Mutating a helical minibinder against a CBS domain-containing protein

The starting design was a 70-residue minibinder, modelled with two helices lying across a mostly helical face of a CBS domain-containing protein from Hyphomicrobiales. All structures and binding outcomes here are computer predictions, with nothing measured at the bench.

Target sequence: MTVASILGRKKNASLISCKPSDSIETIARRLAEHRIGAIFIIDVKDNLVGIVSERDIVRNMASDGAAALTNTASDIMTEDVVTCLPSDTVTMLMGLMTENRVRHIPVVVDGHIEGVVSIGDVVKARIAAAEREAAEMMQYISSGG

Starting binder sequence: MTYFEAQAELAKLNRKLLDKLDEAESSEGDKEDELIDELMDLFYEVNVIEKENKKNLKEFIKEFQDYLNQ

The two are predicted to dock like this:
């Protein structure tokens, strides 16, 4: 089972994102509005350029106080975003999540986000893949090979 | 570990993954973070057994094919 298969089965809402030029205040409003803990930063060419978390905002406000509210996403974002491809396997995704300690991985093709895969998506896909493999082995043996 | 023994272990681990995910989704804060770390540890265990299982599967299929040619 691949990442593409996972994306095809999800009810995909529109991707929630912010621009590099958006202020921390705008980012915080978006996080609260959508009840999410982190938001991807996408530039005008639809390239994924970073991620901003609630922790990033809190840390910046603790440092700069009220002035932090005018800092932009590009000022505080993490640029080294762990991503995956639609062709990646569930096993590869499990490795990426474990190695990088991330709960969500954006699916990116040519710089553009196609969707996001969660750790819950991976667990459920893992179970489905294991069941399919077992069924295919039984069918192969029963058919003589 | 045989192919079937590995499949049994994987089934147990898959159940643990589902249980841990459900517990994490109903938790918050430090408890949730701890459960997610444990879930990632289970990912590691699964990957190790799956890698060994794929090697054993090739051996199993070869033995079965050899048996059929008798």
């Amino acid at each position: 089972m691949t990442v593409a298969s996972i994306l095809g089965r999800k009810k995909n809402a529109s991707l929630i994102s912010c621009k590099p030029s958006d202020s921390i205040e705008t980012i915080a409003r978006r996080l609260a509005e959508h009840r999410i803990g982190a938001i991807f930063i996408i530039d005008v060419k639809d390239n994924l350029v970073g991620i901003v978390s609630e922790r990033d905002i809190v840390r910046n406000m603790a440092s700069d106080g009220a002035a932090a509210l005018t800092n932009t996403a590009s000022d505080i974002m993490t640029e080294d975003v762990v991503t995956c491809l639609p062709s990646d396997t569930v096993t590869m995704l499990m490795g990426l999540m474990t190695e990088n300690r991330v709960r969500h991985i954006p699916v990116v093709v040519d710089g553009h986000i196609e969707g996001v895969v969660s750790i819950g998506d991976v667990v459920k896909a893992r179970i489905a893949a294991a069941e399919r493999e077992a069924a295919e082995m039984m069918q192969y043996i029963s058919s003589g090979g | 570990m045989t192919y079937f023994e590995a499949q049994a272990e994987l089934a147990k681990l898959n159940r643990k993954l589902l249980d841990k995910l459900d517990e994490a989704e109903s938790s918050e804060g430090d408890k949730e973070d701890e459960l997610i770390d444990e879930l990632m540890d289970l990912f590691y265990e699964v990957n190790v057994i799956e890698k060994e299982n794929k090697k054993n599967l090739k051996e199993f299929i070869k033995e079965f094919q050899d048996y059929l040619n008798q």

The binder's first helix laid Leu17, Leu18 and Leu21 along the target's Gly120, Val123, Lys124 and Ile127, while Asn14 hydrogen-bonded to Arg126. From the second helix, Ile36, Leu39, Met40 and Phe43 gathered around the target's Ile119, with Phe43 and Val46 also meeting Met94. The binder's Asp37 and Glu50 formed salt bridges with Arg101 and Arg126, respectively, and Leu57 rested on Met137.

Residues numbered above 70 always belong to the target, and the others to the binder. Each round was built on, and compared with, the best design so far, called the baseline.

1. E50L, in the second helix, was predicted to destabilize the complex severely. Glu50 had paired with the target's Arg126, and with leucine there the binder could not be placed reliably. Losing the salt bridge may have been more than this particular design could bear, though there was no trustworthy structure to check. The starting design remained the baseline.

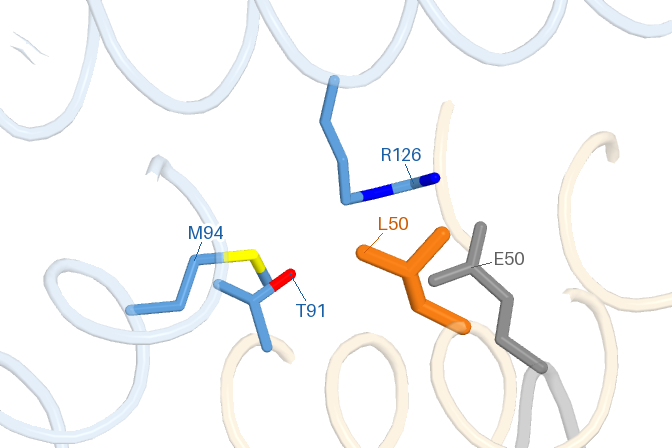
E50L near the target's Thr91, Met94 and Arg126, with the old side chain in gray, the new one in orange and target residues in blue. Each close-up shows one of several predicted models, with close polar atoms joined by dashes; the description keeps to bonds found in a majority of the models.

2. L10Y, in the first helix, was predicted to be strongly destabilizing and was dropped. Leu10 had only grazed the target's Arg126, yet the tyrosine variant yielded no dependable binding mode. So marginal a contact does not explain the loss, although a bulky ring may have been hard to accommodate.

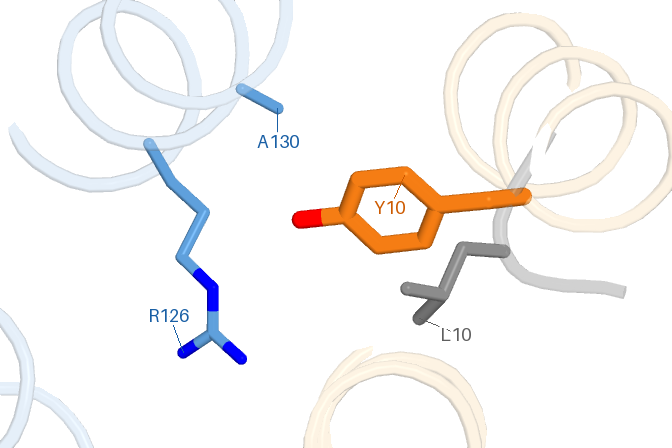
L10Y with the target's Arg126 and Ala130.

3. Together, L18F, L39I and E50T were predicted to destabilize the complex greatly, and none was kept. Leu18 had rested on the target's Ile127, Leu39 on Ile119, and Glu50 had bridged to Arg126. The variant's placement was too uncertain to interpret. As in round 1, the salt bridge was removed, but the larger ring at 18 or the β-branched side chain at 39 could also have contributed.

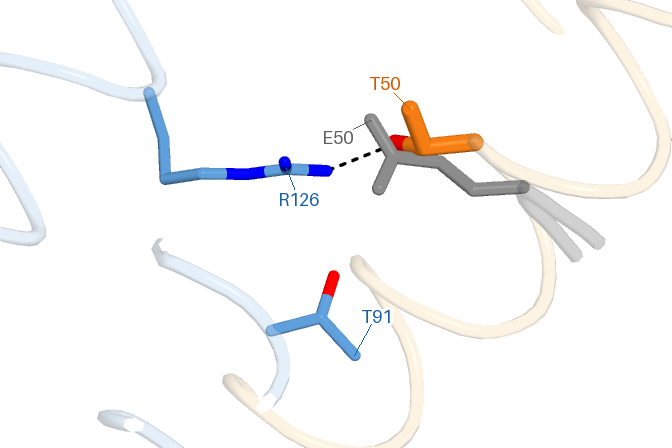
E50T with the target's Thr91 and Arg126.

4. I61F, toward the end of the second helix, was predicted to stabilize the complex. Ile61 had scarcely reached the target's Tyr140, whereas phenylalanine settled against it. The longer, flat side chain probably filled a gap and buried more of the tyrosine ring. This variant became the baseline.

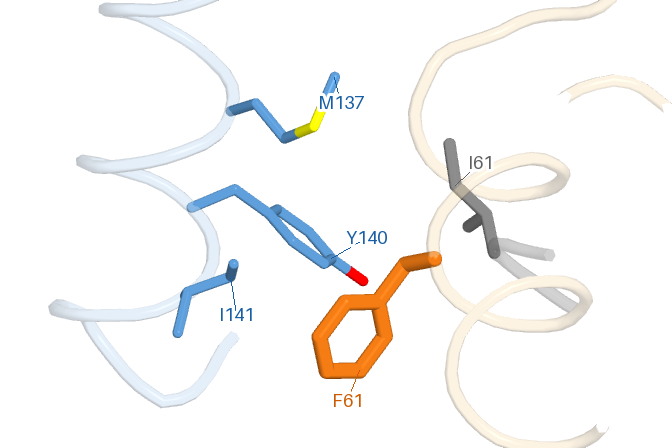
I61F with the target's Met137, Tyr140 and Ile141.

5. The combination of L21M, F43L and L57V was predicted to destabilize the complex, so the baseline stood. Met21 kept the target's Gly120 but lost Val123 and Lys124. Leu43 still met Ile119, Val122 and Val123, but fell short of Met94 and Thr98, and Val57 kept Met137 while losing Tyr140. The binder's Tyr44 did gain a contact with Thr98. Thinner packing is the likely cause, though no one site can be blamed.

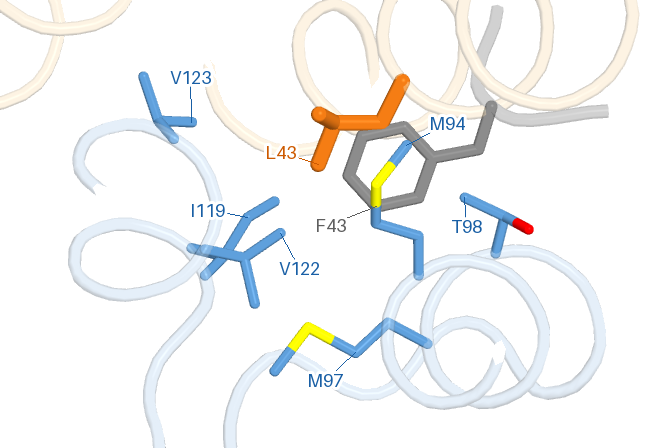
F43L among the target's Met94, Met97, Thr98, Ile119, Val122 and Val123.

6. M40I, V46I and L57K were jointly predicted to stabilize the complex, and all three entered the baseline. Ile40 retained the target's Thr98, Arg101 and Ile119 but gave up Val102 and Arg103, while Ile46 kept Met94 and left Arg126. Lys57 traded leucine's contacts with Met137 and Tyr140 for a salt bridge to Glu133, which lost its hydrogen bond from the binder's Tyr3. Elsewhere, Asp33 reached Arg103, Phe43 reached Met97, and Phe61 spread onto Met137. The new charge pair and the resettled aromatic rings could both have helped, but no mutation was tested alone.

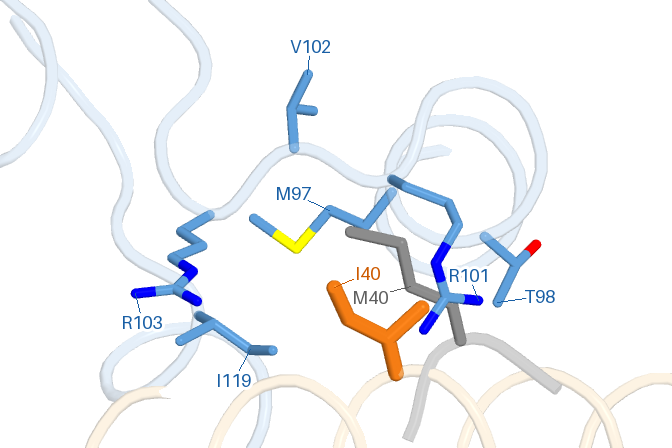
M40I with the target's Met97, Thr98, Arg101, Val102, Arg103 and Ile119.

7. For L39Q, the prediction was a much less stable complex, and the mutation was discarded. Leu39 had lain against the target's Ile119, whereas glutamine hydrogen-bonded to Arg103. The first helix's contacts changed too: Asn14 lost its bond to Arg126, and Leu21 left Gly120 and Val123. New contacts from Tyr3 to Glu133, Leu17 to Ile119 and Leu18 to Val123 did not make up for this. A polar amide seems to have been a poor substitute for leucine at this hydrophobic spot.

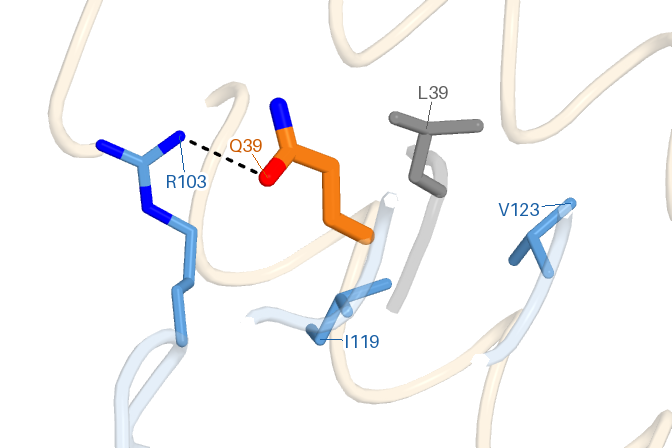
L39Q with the target's Arg103, Ile119 and Val123.

8. E32R, early in the second helix, left the predicted stability about the same and was not adopted. Neither glutamate nor arginine engaged the target consistently, which probably explains why reversing the charge mattered so little. Elsewhere, Leu39 gained the target's Val123 and Leu18 lost Ile127.

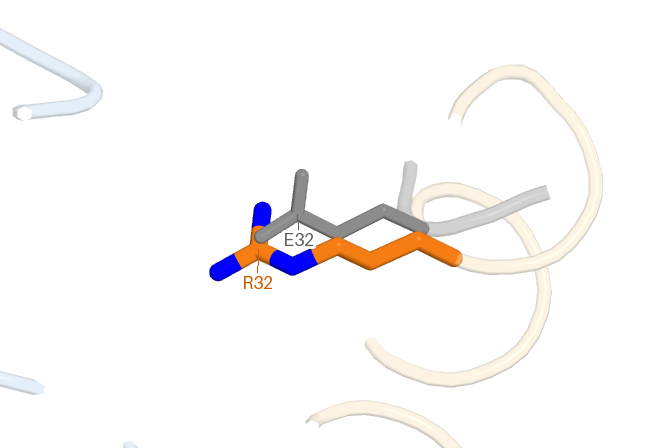
E32R, with no target residue near enough to be drawn.

9. L10R was predicted to destabilize the complex, leaving the baseline as it was. Where leucine had only brushed the target's Arg126, arginine formed a salt bridge with Glu133 but also brought its positive charge close to Arg126. Ile46 and Glu50 gained packing against Arg126, while Asp33 lost Arg103, Ile40 lost Ile119 and Asn47 lost Met94. Repulsion may have offset the new bridge, but since neutral tyrosine had also fared badly, size may have been a shared problem.

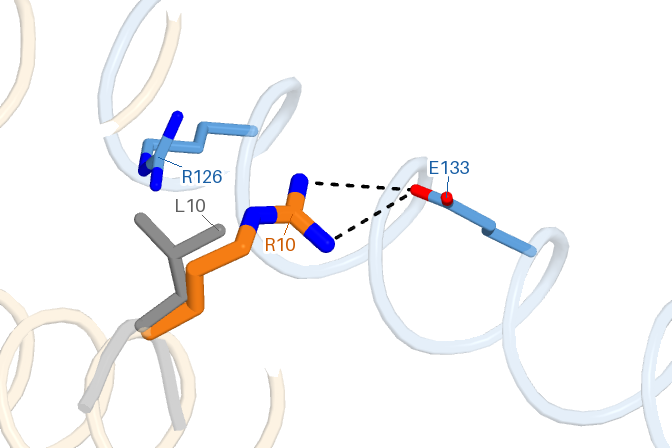
L10R with the target's Arg126 and Glu133.

10. E50L, now made on a baseline carrying the mutations of rounds 4 and 6, was predicted to stabilize the complex and was carried forward. The salt bridge to the target's Arg126 gave way to leucine lying against that side chain. Leu17 and Ile46 also closed on Arg126, and Gln7 hydrogen-bonded to Glu133, although the binder's Phe64, Gln65 and Leu68 lost contacts with Ile141, Tyr140 and Gly144, respectively.

Arginine has a hydrocarbon stem that nonpolar neighbours can cover. Perhaps the intervening mutations held the binder well enough for such packing to replace a bridge it had needed in round 1. Whatever the cause, the same mutation gave opposite predictions in different backgrounds.

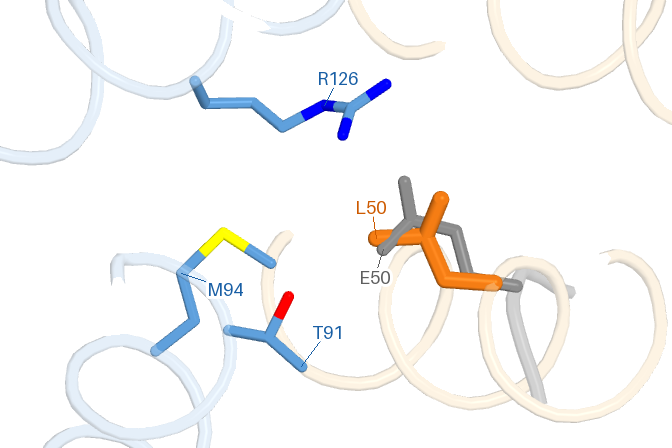
E50L with the target's Thr91, Met94 and Arg126.

11. Y44G was predicted neither to stabilize nor to destabilize the complex appreciably, and tyrosine stayed. Its ring had leaned on the target's Thr98, whereas glycine made a backbone hydrogen bond to that residue. The binder's Gln7 and Lys57 both lost their links to Glu133. The ring therefore appeared dispensable, even with a replacement that usually weakens helices.

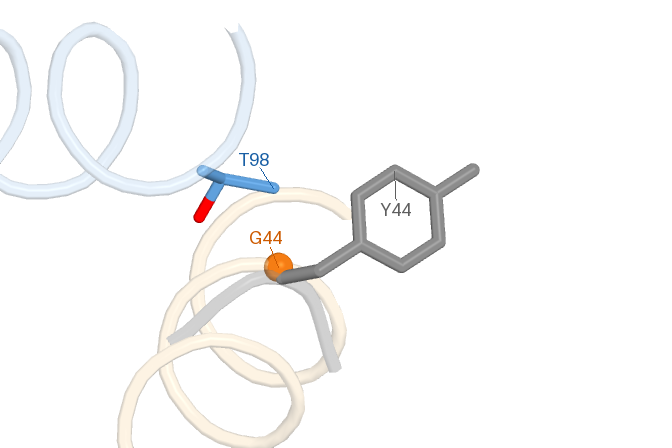
Y44G with the target's Thr98.

12. With E28D, in the loop between the binder's helices, the predicted stability hardly moved. Neither acid had a persistent partner on the target, so shortening the side chain while keeping its charge presumably disturbed little. The baseline was retained.

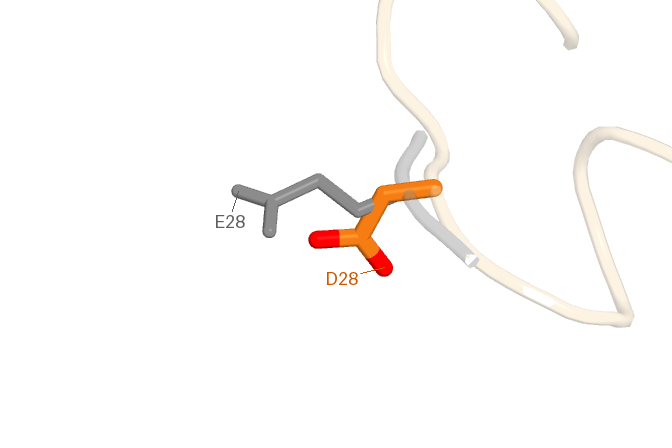
E28D, with no target residue within drawing range.

13. I36H, D37Q and Q65D together had no clear effect on predicted stability and were left out. His36 stayed against the target's Arg103 and hydrogen-bonded to it, but lost isoleucine's contact with Ile119. Gln37 replaced the salt bridge to Arg101 with a hydrogen bond, and Asp65 bonded to Tyr140, where glutamine had lacked a regular partner. Leu39 gained Val123 and Leu68 gained Gly144, while Ile46 lost Met94. These exchanges may have balanced, or each may have mattered little.

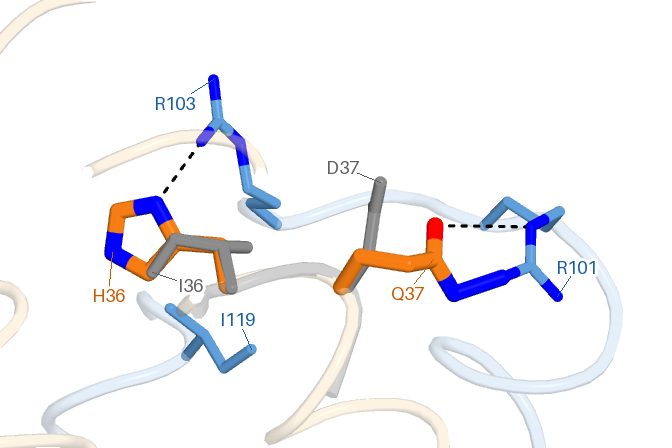
I36H and D37Q with the target's Arg101, Arg103 and Ile119.

14. On its own, I36H was predicted to be roughly neutral and did not replace the baseline. Histidine this time preserved isoleucine's contacts with the target's Arg103 and Ile119, and added a hydrogen bond to Arg103. Leu39 and Leu68 made the same gains as in round 13, while Gln7 lost Glu133. Lying between a charged and a hydrophobic residue, this position appeared to accept either kind of side chain.

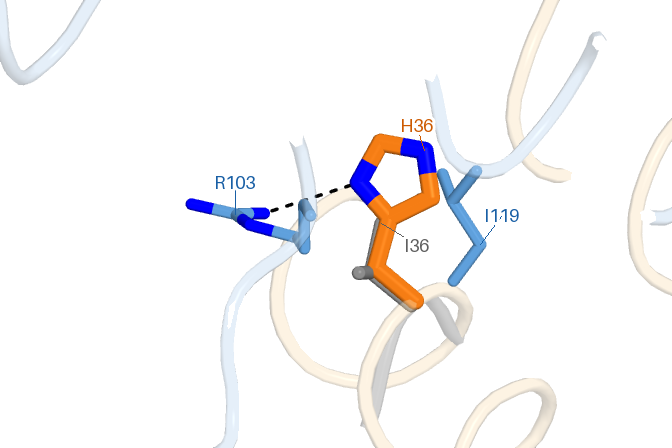
I36H with the target's Arg103 and Ile119.

15. A large destabilization was predicted for E25R, L39K and N47V combined, and the set was rejected. Glu25 had been just within reach of the target's Lys124, Leu39 had covered Ile119, and Asn47 had touched Met94 while hydrogen-bonding to the backbone of Thr91. No credible arrangement of the complex emerged. Given round 7, a charge at 39 is a reasonable suspect. However, Arg25 might have repelled Lys124, and valine cannot make asparagine's side-chain hydrogen bond.

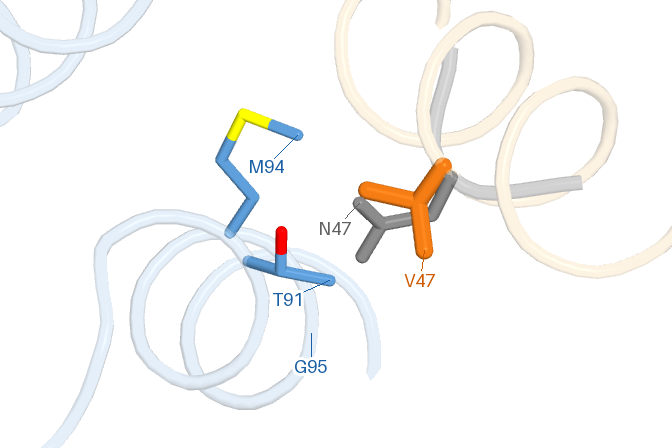
N47V, laid onto the earlier design's pose, with the target's Thr91, Met94 and Gly95.

16. Q65D alone made little difference to the predicted stability and was not kept. Aspartate again hydrogen-bonded to the target's Tyr140, which glutamine had not reliably reached in the baseline. Phe64 gained Ile141, but Lys57 lost its bridge to Glu133 and Phe61 left Met137. A bond near the binder's end probably competes with water and may be worth little.

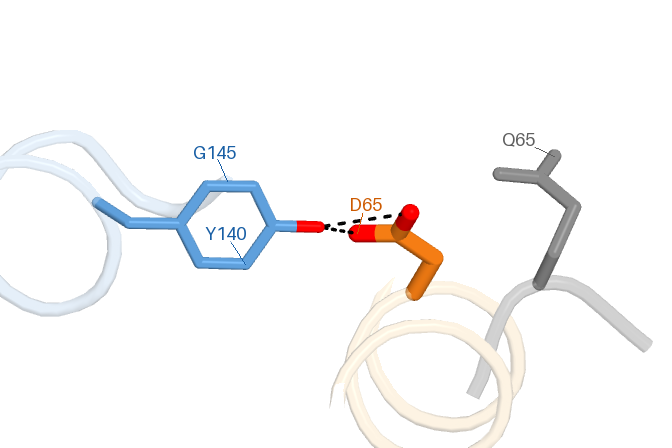
Q65D with the target's Tyr140 and Gly145.

17. The complex was predicted to be about as stable with N14D as without it, so asparagine remained. Aspartate turned the hydrogen bond to the target's Arg126 into a salt bridge and kept the contact with Ile127. Phe64 and Leu68 picked up Ile141 and Gly144, while Ile46 lost Met94. The cost of stripping water from a charged group may have cancelled the added attraction.

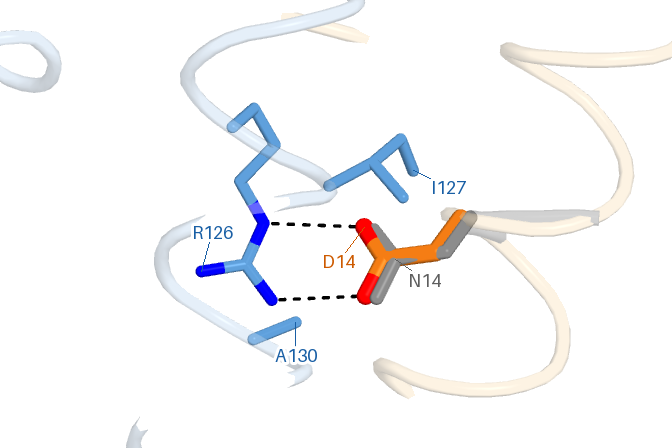
N14D with the target's Arg126, Ile127 and Ala130.

18. E25D, I36L and F64L, taken together, left the predicted stability essentially unchanged and were not adopted. Asp25 lost glutamate's faint contact with the target's Lys124, Leu36 kept Arg103 but lost Ile119, and Leu64 gave up phenylalanine's contacts with Tyr140 and Gly145. Meanwhile, Arg103 gained a backbone hydrogen bond with Asp33 and a salt bridge with Asp37, and Leu39 reached Val123. Either these gains compensated or the lost contacts had contributed little.

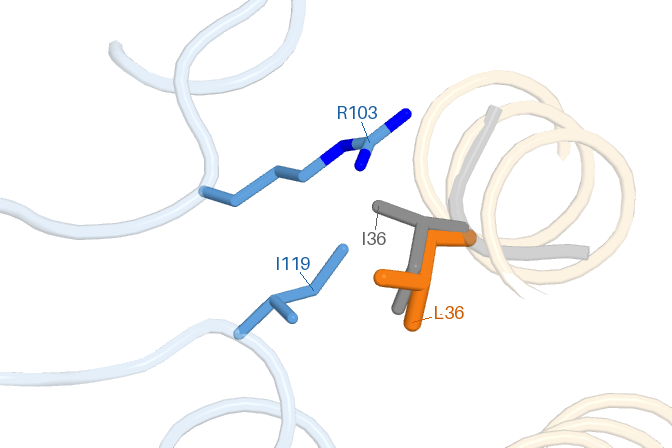
I36L with the target's Arg103 and Ile119.

The best design overall was that of round 10, carrying M40I, V46I, E50L, L57K and I61F. Its interface was modelled with confidence, and its complex was predicted to be far more stable than the starting one.

Final binder sequence: MTYFEAQAELAKLNRKLLDKLDEAESSEGDKEDELIDELIDLFYEINVILKENKKNKKEFFKEFQDYLNQ

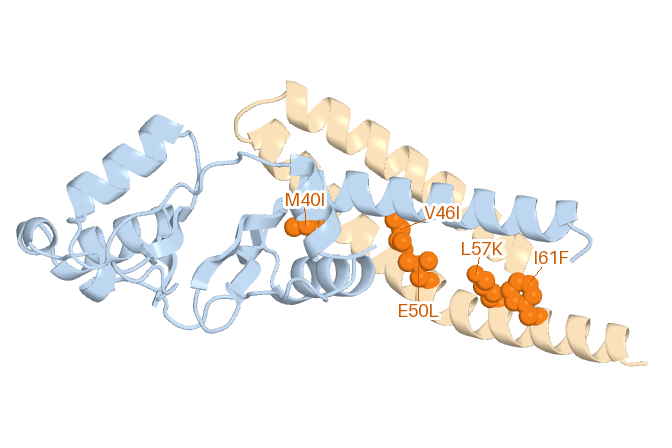
The whole final complex, with the target in pale blue, the binder in pale orange and side chains that differ from the start as orange spheres.

For this target, the predictions favor a well-filled hydrophobic centre. The binder's Leu39, Ile40 and Phe43 covered the target's Ile119, with the phenylalanine also spanning Met94, Met97, Val122 and Val123. Leu17, Leu18 and Leu21 covered the stretch from Gly120 to Ile127. The case for a nonpolar residue was clearest at 39, while support for keeping Leu21 and Phe43 came only from a combined change. Farther along, an aromatic ring at 61 was favored against the target's Tyr140.

Around the target's Arg126, the predictions favor a hydrogen-bonding residue at 14, either asparagine or aspartate, with nonpolar packing from Leu17, Ile46 and Leu50. Leucine at 50 helped only in the already improved design, and the starting design fared much better with glutamate. At the rim, the best design set Asp33, Asp37 and Asp41 against the target's Arg103 and Arg101, Gln7 and Lys57 against Glu133, and Asn47 against the backbone of Thr91, though none was shown individually to be essential.

The predictions argue against a polar residue at 39, tyrosine or arginine at 10, and thinning the central packing. Positions 28, 32, 36, 44 and 65 tolerated the substitutions tried. Adding a hydrogen bond or salt bridge did not by itself promise a gain in predicted binding, least of all when it displaced a hydrophobic contact at the centre.